Interviewer: The target is the co-chaperone protein HscB homolog from a Saprospiraceae bacterium.

Target sequence: MNYFELFEIPVSFELDTVELKRKYYVLSKTFHPDRFTLKSETEQLLALNQSTEINKAYRTLKERQSRIRYILELKGVIFVEGQEKVPQDFLMEMMEINESLMELKLDPEPSSIRRIEKQIEEIETSLGKEISAVMELIDLDNPDESKLELVKIYYLKTKYLQRLRENLFN

Starting nanobody, numbered sequentially along the chain: EVQLVESGGGLVQAGESLRLSCAASGSNEPFLIMGWYRQPPGKQREGVAAISLLGTTEYAESVKGRFAISKANAKNTVYLQMNSLRPEDTAVYYCKVLGLSGDYWGQGTQVTVSS

Modelled complex:
């Protein structure tokens, strides 16, 4: 049973996070430890483990990046930790931002921080618009591998941009 | 109304195996927890094994490695495979499910293990 089946929602890259939170709250209350204080040790341990899985499922699905990765893995896309790379042309596009980040570490100015953050946001928005069209074309019951690969590349690019943003504020 | 029917009990010799089944009827809803309890002669009812909606299992220490719980969701059925049976496993075995409106119990099936 996957996390979407747990919450009785369809597998989708976009979902109603308000409805997800409502379903999470219902399941979390159902398996709350207070309900099991008078049950057997076996039932108490099972309820604790089930509650842990419900929390993990919610944290995974509520955040867009982790939800996308979860769907890709669910559909057979493989991630090899430490070996996944963004395309070379994307790295070339990021050269100006990386140079600006290096300069910022030597001379931190608030206006430079805001400018670089705006550049990252603009790239994130552009990538999001592009991938939305691809995601709308994917039949997740019978997904096209080439389209899933485009979503994987999008995920890797957004992870790269997130790391740049973290460097901006450190 | 939810009805639970256990089957598969009987008389066996020590070291043999039995498989219990519990079929639930009267509801299309998935059960959150399905499990087995037993009441040995002259003793209190005790938990044996349970399985969650997600397939997570828990066992009493006395049966770990010998008993295996499983389910068939399409049939609303839970199974208990009991291997390497001992005389101490002699008990009435009860199916239990946790539904939305509370706990439901089967009527019990006798398991007797002779030496």
């Amino acid at each position: 049973m996957n996390y979407f089946e747990l919450f009785e929602i369809p597998v989708s890259f976009e979902l109603d996070t308000v409805e997800l939170k409502r379903k999470y709250y219902v399941l979390s209350k159902t398996f709350h430890p207070d309900r099991f204080t008078l049950k057997s040790e076996t039932e108490q341990l099972l309820a604790l483990n089930q509650s842990t899985e419900i929390n993990k499922a919610y944290r995974t699905l509520k955040e867009r990046q982790s939800r996308i990765r979860y769907i890709l893995e669910l559909k057979g896309v493989i991630f090899v930790e430490g070996q996944e790379k963004v395309p070379q042309d994307f790295l070339m596009e990021m050269m100006e931002i990386n140079e600006s980040l290096m300069e910022l570490k030597l001379d931190p100015e608030p206006s430079s921080i805001r400018r670089i953050e705006k550049q990252i946001e603009e790239i994130e928005t552009s990538l999001g618009k592009e991938i939305s069209a691809v995601m709308e074309l994917i039949d997740l019951d019978n997904p096209d591998e080439s389209k899933l690969e485009l979503v994987k590349i999008y995920y890797l690019k957004t992870k790269y941009l997130q790391r740049l943003r973290e460097n901006l504020f450190n | 109304e939810v009805q639970l029917v256990e089957s598969g009990g009987g008389l066996v010799q020590a070291g043999e195996s039995l498989r219990l089944s519990c079929a639930a009827s009267g509801s299309n809803e998935p059960f959150l927890i399905m499990g087995w309890y037993r009441q040995p002669p002259g003793k209190q009812r005790e938990g044996v094994a349970a399985i969650s909606l997600l397939g997570t299992t828990e066992y009493a220490e006395s049966v770990k490695g010998r008993f295996a719980i499983s389910k068939a969701n399409a049939k609303n059925t839970v199974y208990l495979q009991m291997n390497s049976l001992r005389p101490e496993d002699t008990a009435v075995y009860y199916c239990k499910v946790l539904g939305l409106s509370g706990d439901y119990w089967g009527q019990g099936t006798q398991v007797t293990v002779s030496s």

Designer: All structures and outcomes here are computed predictions, with no binding measured.

Interviewer: What happens with p.Ala50Tyr + p.Leu98Ile?

Designer: The binder's Ala50, in CDR2, grazes target Thr42 and Leu46, while Leu98, in CDR3, rests on target Phe36. Predicted affinity is about unchanged, though the mutant has no reliable pose to interpret. The starting design remains the parent.

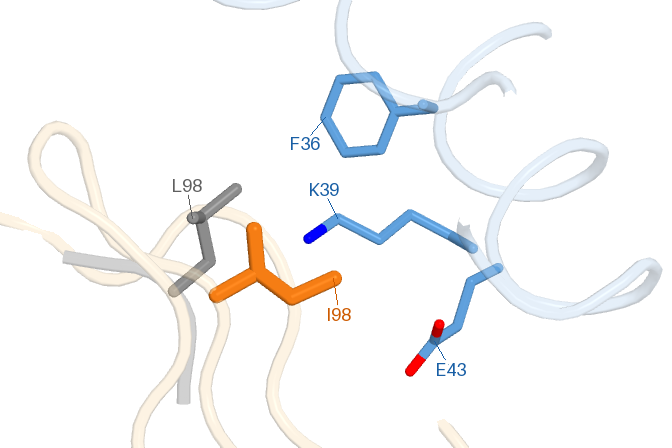
The p.Leu98Ile substitution near target Phe36, Lys39 and Glu43, with the old side chain gray, the new one orange and target residues blue. Throughout, dashed lines are the polar contacts of just the one model drawn; the text follows the consensus of the predictions, so the two can differ.

Interviewer: What about p.Leu54Phe, in CDR2?

Designer: Leu54 touches target Met1, Gln50 and Glu53. This mutant is expected to be a stronger binder and becomes the parent. Phe54 keeps Met1 and Gln50, leaves Glu53, and reaches target Leu6, Leu27 and Phe31. The larger ring probably fills a hydrophobic patch that leucine leaves uncovered.

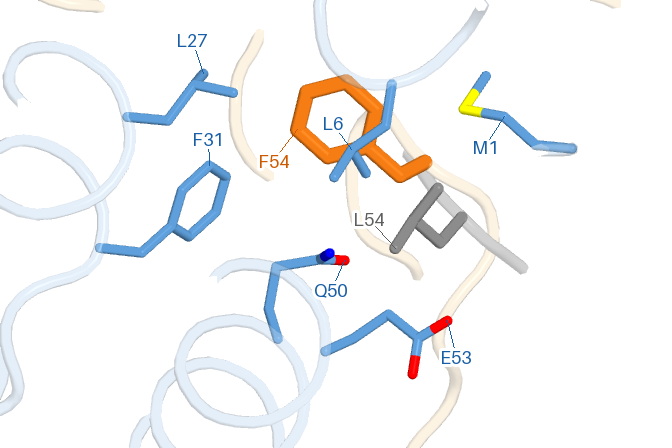
The p.Leu54Phe substitution with target Met1, Leu6, Leu27, Phe31, Gln50 and Glu53.

Interviewer: How does p.Thr57Leu + p.Leu100Met fare?

Designer: Thr57 in CDR2 only brushes target Leu46, as Leu100 in CDR3 does target Arg35. Predicted binding holds about level, and the parent stays. Neither new side chain makes a lasting contact, so both seem too peripheral to contribute.

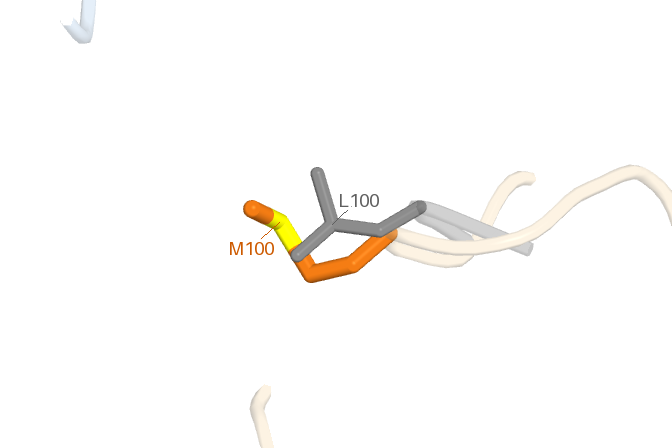
The p.Leu100Met substitution, with no target residue near enough to draw.

Interviewer: And p.Phe54Val?

Designer: Phe54 sits against the target's hydrophobic patch and Gln50. Predicted affinity falls sharply, so phenylalanine stays. The mutant has no dependable pose, but valine is plausibly too short to span that surface.

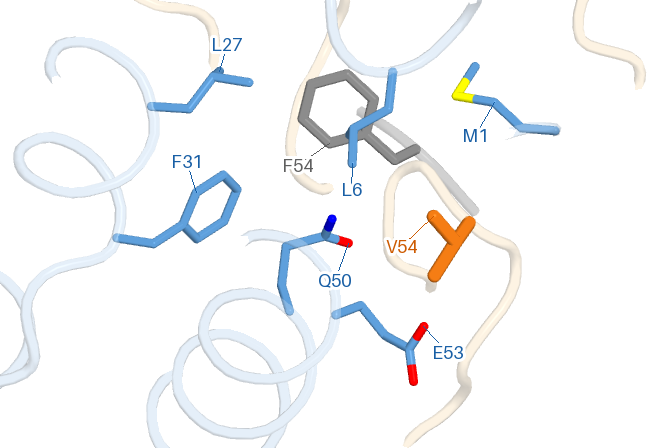
The p.Phe54Val substitution with target Met1, Leu6, Leu27, Phe31, Gln50 and Glu53.

Interviewer: What does p.Asp103His do?

Designer: Asp103, in CDR3, forms a salt bridge with target Lys39. The mutant is expected to be a much weaker binder and is dropped. Its placement is uncertain, but histidine lacks the negative charge that pairs with lysine. That may matter especially here, since the binder's positive Lys96 also lies near Lys39.

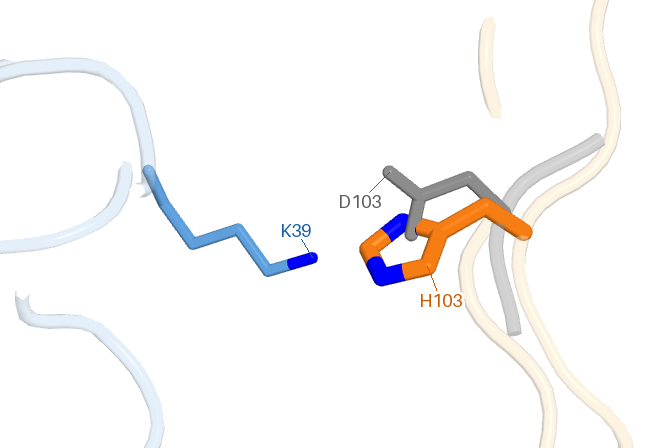
The p.Asp103His mutant overlaid on the parent's pose, with target Lys39.

Interviewer: What about p.Thr56Met?

Designer: Thr56, in CDR2, hydrogen-bonds to target Gln50. Predicted affinity rises substantially, making this the new parent. Met56 gives up that bond and lies along target Leu46, Asn49, Gln50 and Glu53. A long, flexible side chain can cover both the leucine and the carbon stems of polar helix residues, which probably outweighs the lost bond. Elsewhere, binder Lys96 gains packing against target Glu43, and binder Phe54 loses touch with target Leu6.

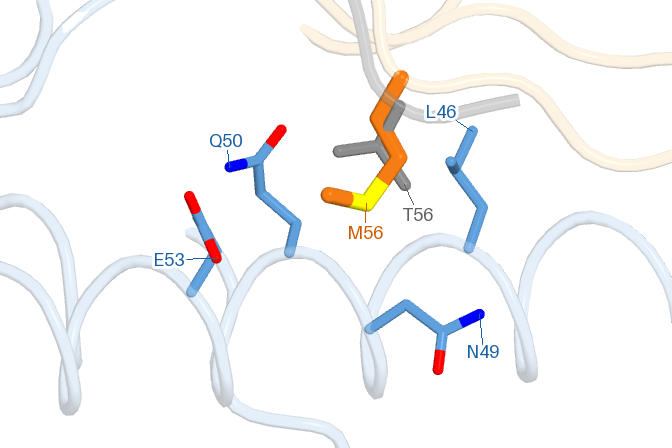
The p.Thr56Met substitution with target Leu46, Asn49, Gln50 and Glu53.

Interviewer: And p.Glu58Lys, along the same loop?

Designer: Glu58 leans on target Leu45 and Leu46 and hydrogen-bonds to Asn49. Predicted binding is far weaker, and the parent stands. With no trustworthy pose, I can only infer that reversing the charge and removing the hydrogen-bond acceptor suit this spot poorly.

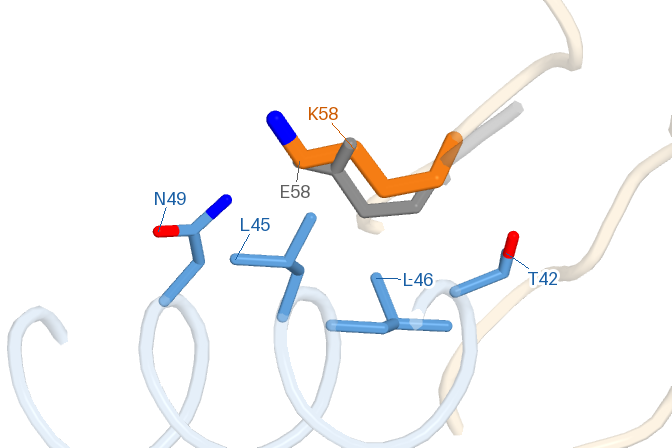
The p.Glu58Lys substitution with target Thr42, Leu45, Leu46 and Asn49.

Interviewer: How about p.Ile33Leu + p.Glu58Tyr?

Designer: Ile33, in CDR1, contacts target Phe36 and Leu46, and Glu58 has the contacts just described. The pair is expected to reduce affinity greatly and is discarded. No convincing pose emerges. Tyrosine may be too bulky, or leucine the wrong shape, but their effects cannot be separated.

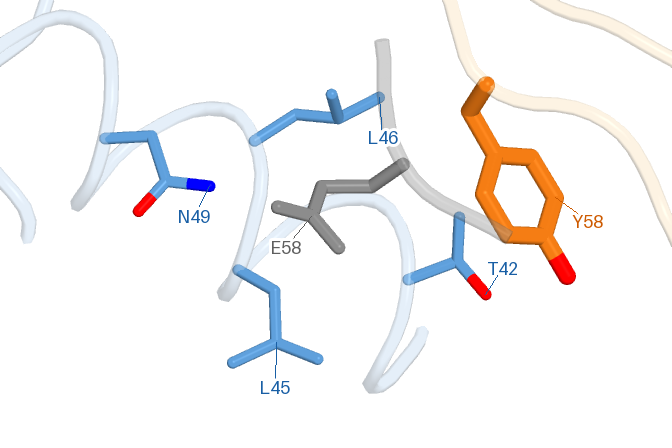
The p.Glu58Tyr substitution with target Thr42, Leu45, Leu46 and Asn49.

Interviewer: What comes of p.Leu98Gln?

Designer: Leu98 lies against target Phe36. Predicted affinity hardly moves, so leucine stays. Gln98 still contacts the ring, suggesting that a polar side chain of similar size can serve. The binder's framework Tyr37 also gains a hydrogen bond to the backbone of target Ser40.

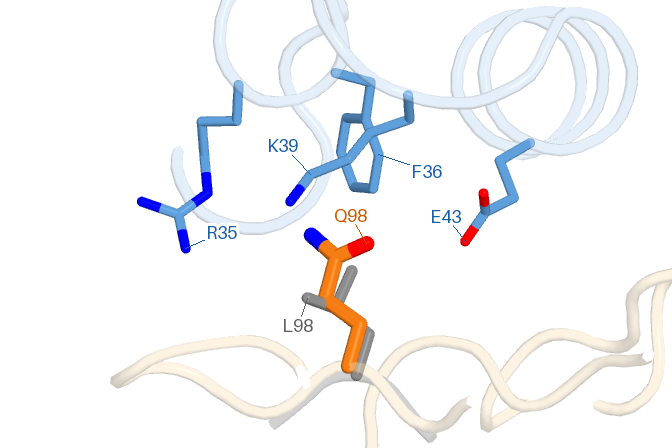
The p.Leu98Gln substitution with target Arg35, Phe36, Lys39 and Glu43.

Interviewer: And p.Tyr59Val?

Designer: Tyr59, in CDR2, only skims target Thr42. The mutant is expected to bind about as well as the parent, which is kept. Val59 skims it too, so the ring apparently adds little. Binder Tyr37 shifts its hydrogen bond to the backbone of target Ser40, and binder Phe54 regains target Leu6.

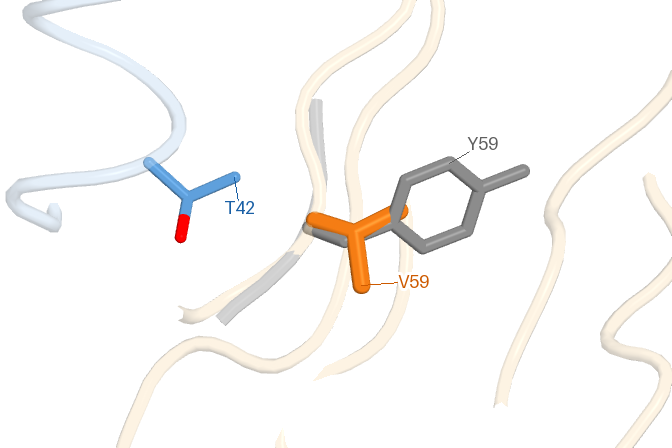
The p.Tyr59Val substitution with target Thr42.

Interviewer: What about p.Leu98Ile + p.Leu100Gln?

Designer: Leu98 touches target Phe36, and Leu100 is at the fringe, by target Arg35. Together they are expected to enhance affinity, and both carry forward. Ile98 keeps Phe36 and adds target Lys39 and Glu43, while Gln100 remains marginal. Binder Tyr37 switches to the backbone of target Ser40. Broader packing by isoleucine could help, as could a polar residue at the edge. Neither earns sole credit, particularly since Ile98 gives no predicted gain alongside Tyr50.

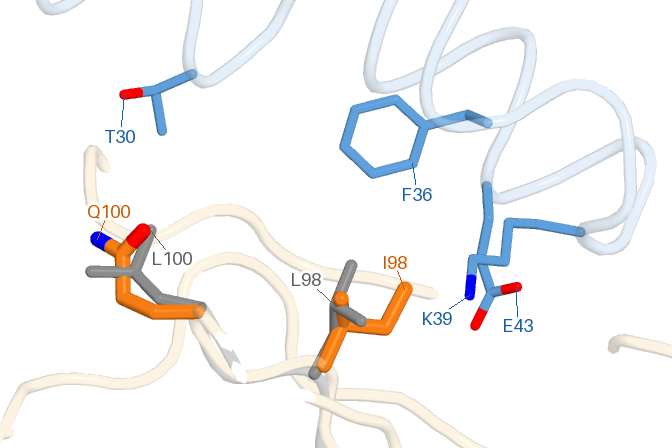
The p.Leu98Ile + p.Leu100Gln substitutions with target Thr30, Phe36, Lys39 and Glu43.

Interviewer: What happens with p.Glu58Asp?

Designer: In this parent, Glu58 touches target Thr42, Leu45 and Leu46 and hydrogen-bonds to Asn49. Predicted affinity falls steeply, so glutamate stays. Asp58 reaches only Thr42. Binder Met56 also loses target Leu46, and binder Tyr37 loses its backbone bond to target Ser40. The charge is the same but the side chain is one carbon shorter, so reach seems essential. Length alone cannot be enough either, given the lysine mutant.

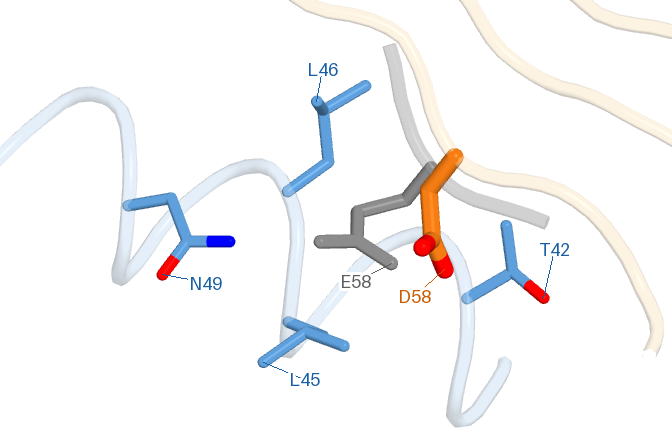
The p.Glu58Asp substitution with target Thr42, Leu45, Leu46 and Asn49.

Interviewer: And p.Leu32Val + p.Leu53Val?

Designer: Leu32, in CDR1, sits on target Thr30 and Phe31, and Leu53, in CDR2, just grazes Phe31. Predicted binding is stronger, and this becomes the parent. The valines make the same contacts as the leucines, but binder Ser52 now packs against Phe31, and the backbone of binder Gly99 hydrogen-bonds to target Arg35. Smaller side chains may let the loops settle closer, though I cannot say which matters more.

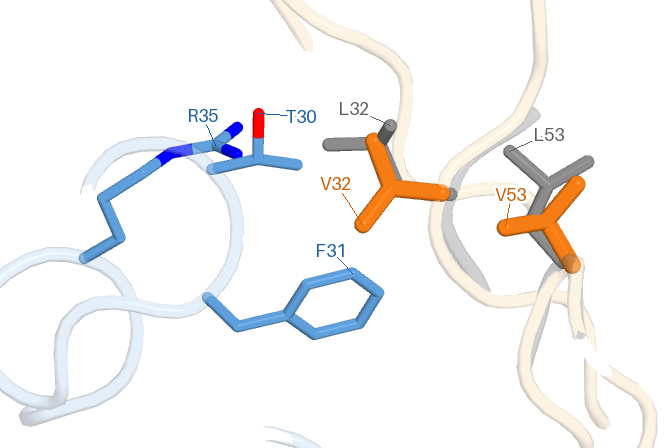
The p.Leu32Val + p.Leu53Val substitutions with target Thr30, Phe31 and Arg35.

Interviewer: How does p.Ser52Gly + p.Asp103Ser fare?

Designer: Ser52, in CDR2, touches target Phe31 and Leu46 and hydrogen-bonds to Gln50, while Asp103 pairs with target Lys39. The mutant is expected to be a far weaker binder and is set aside. It has no reliable pose, but both the hydroxyl at 52 and the charge at 103 are gone. That agrees with the histidine result at 103, without showing how much Ser52 contributes.

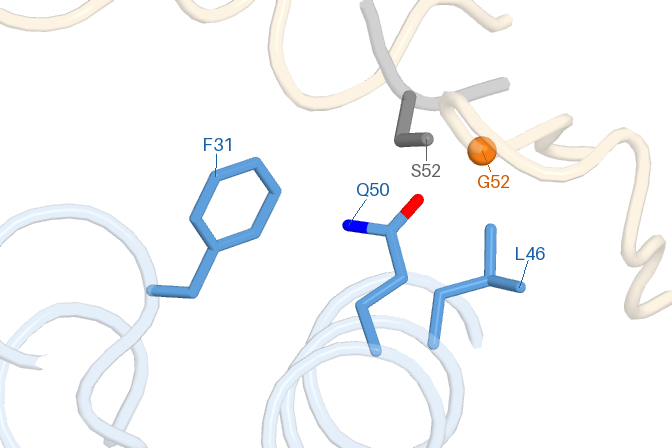
The p.Ser52Gly substitution with target Phe31, Leu46 and Gln50.

Interviewer: What about p.Phe54Ile?

Designer: Phe54 now contacts target Met1, Leu27, Phe31 and Gln50. The substitution is expected to reduce affinity sharply, so the parent holds. Ile54 keeps only Met1 and Gln50, and binder Gln100 loses the backbone hydrogen bond it makes to target Arg35 in the parent. With leucine and valine also trailing phenylalanine, this patch seems to need the ring's reach and flat face as well as hydrophobicity.

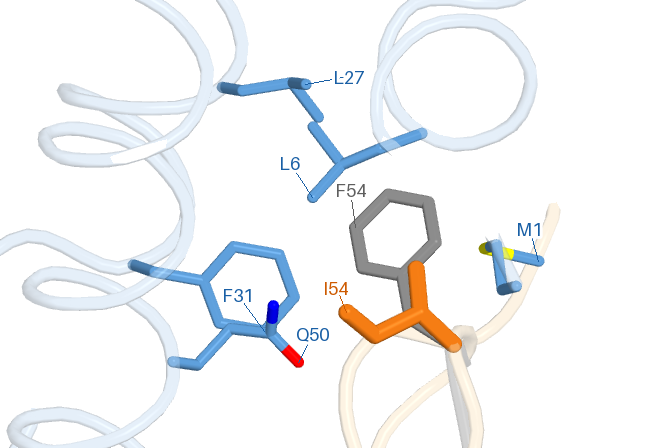
The p.Phe54Ile substitution with target Met1, Leu6, Leu27, Phe31 and Gln50.

Interviewer: And p.Met56Thr + p.Gln100Phe?

Designer: Met56 spans the target helix from Leu46 to Glu53, and Gln100 has that backbone bond to target Arg35. Predicted binding is much weaker, and neither is kept. Thr56 offers only a hydrogen bond to target Gln50, while Phe100 rests on target Thr30 instead of bonding to Arg35. Binder Gly99 also loses Arg35, and binder Ile98 loses target Phe36. Losing methionine's packing probably hurts, and the shifted CDR3 contacts may add to it.

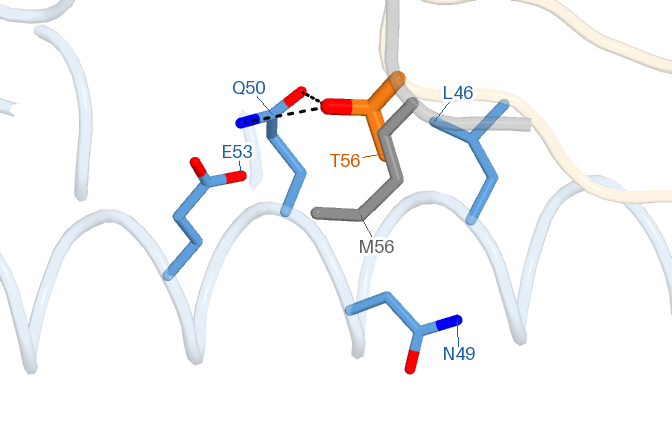
The p.Met56Thr substitution with target Leu46, Asn49, Gln50 and Glu53.

Interviewer: What does p.Ile33Thr + p.Ile98Val do?

Designer: Ile33 touches target Phe36 and Leu46, and Ile98 touches target Phe36, Lys39 and Glu43. Predicted affinity is essentially the same, so the parent stays. Thr33 retains isoleucine's contacts, and Val98 gives up only Glu43. Both branch at the beta carbon, like isoleucine, which may preserve enough of its shape.

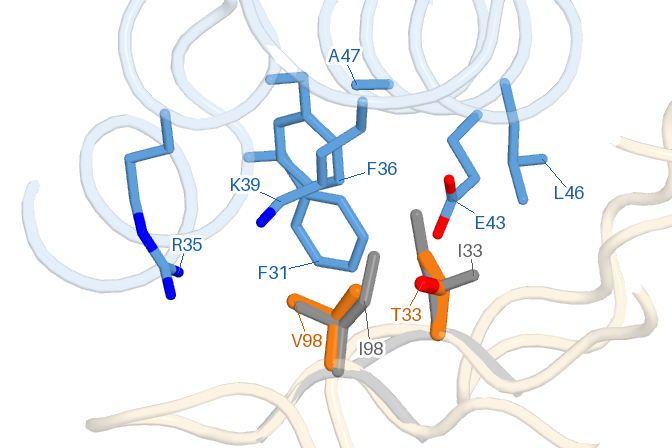
The p.Ile33Thr + p.Ile98Val substitutions with nearby target residues, including Phe36, Lys39, Glu43 and Leu46.

Interviewer: And p.Val32Leu + p.Met56Thr?

Designer: Val32 rests on target Thr30 and Phe31, and Met56 lies along target Leu46, Asn49, Gln50 and Glu53. Predicted affinity falls, and the parent is retained. Leu32 matches valine's contacts, while Thr56 touches Leu46 and bonds to Gln50 but misses Asn49 and Glu53. Binder Ser52, Ile98 and Gly99 lose target Phe31, Phe36 and Arg35, respectively. This again fits a preference for methionine at 56, although leucine may share the cost.

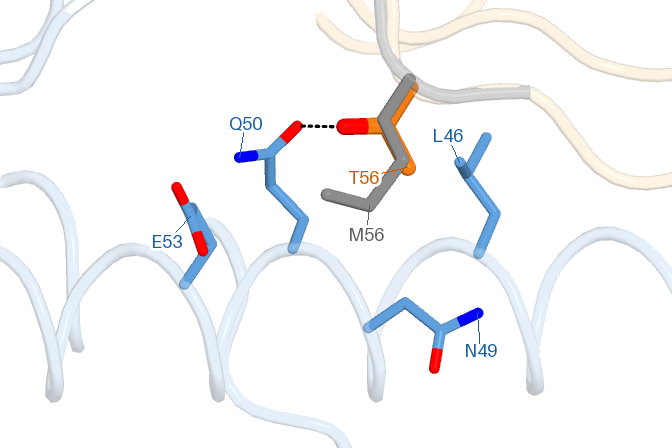
The p.Met56Thr substitution with target Leu46, Asn49, Gln50 and Glu53.

Interviewer: Which design comes out best overall?

Designer: The current parent, carrying p.Leu32Val + p.Leu53Val + p.Leu54Phe + p.Thr56Met + p.Leu98Ile + p.Leu100Gln. It is expected to be a much stronger binder than the starting design, and its interface is predicted with confidence.

Its sequence is: EVQLVESGGGLVQAGESLRLSCAASGSNEPFVIMGWYRQPPGKQREGVAAISVFGMTEYAESVKGRFAISKANAKNTVYLQMNSLRPEDTAVYYCKVIGQSGDYWGQGTQVTVSS

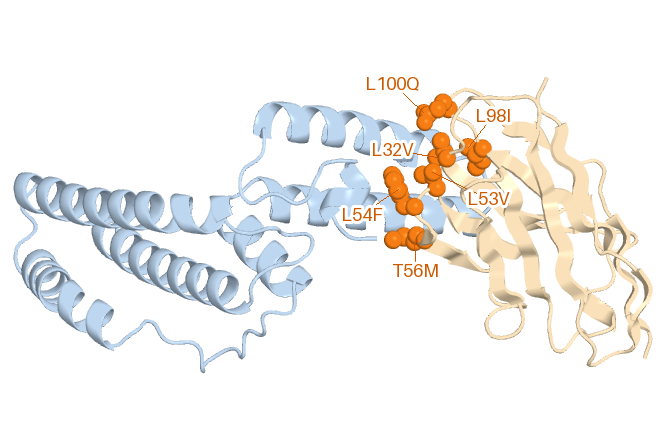
The whole final complex, with the target pale blue, the binder pale orange and side chains that differ from the start as orange spheres.

Interviewer: What does this target want from a binder?

Designer: The predictions favor broad packing from CDR2. That means an aromatic ring at binder position 54 against target Met1, Leu27 and Phe31, methionine at 56 along the helix from Leu46 to Glu53, and glutamate at 58 reaching Leu45 and Leu46. They also favor an acidic residue at 103 opposite target Lys39.

In the modelled interface, binder Lys96 pairs with target Glu43, binder Tyr37 bonds to target Ser40 and Glu43, and binder Ser52 bonds to target Gln50, though none is varied alone. The backbone at binder positions 99 and 100 engages target Arg35. Valines at 32 and 53 are favored as a pair, as are Ile98 and Gln100. Positions 33 and 98, against target Phe36, tolerate some smaller or polar side chains, while 57 and 59 appear to contribute little.

The predictions argue against valine or isoleucine at 54, going back to threonine at 56, shortening or reversing the charge of Glu58, and removing the negative charge at 103.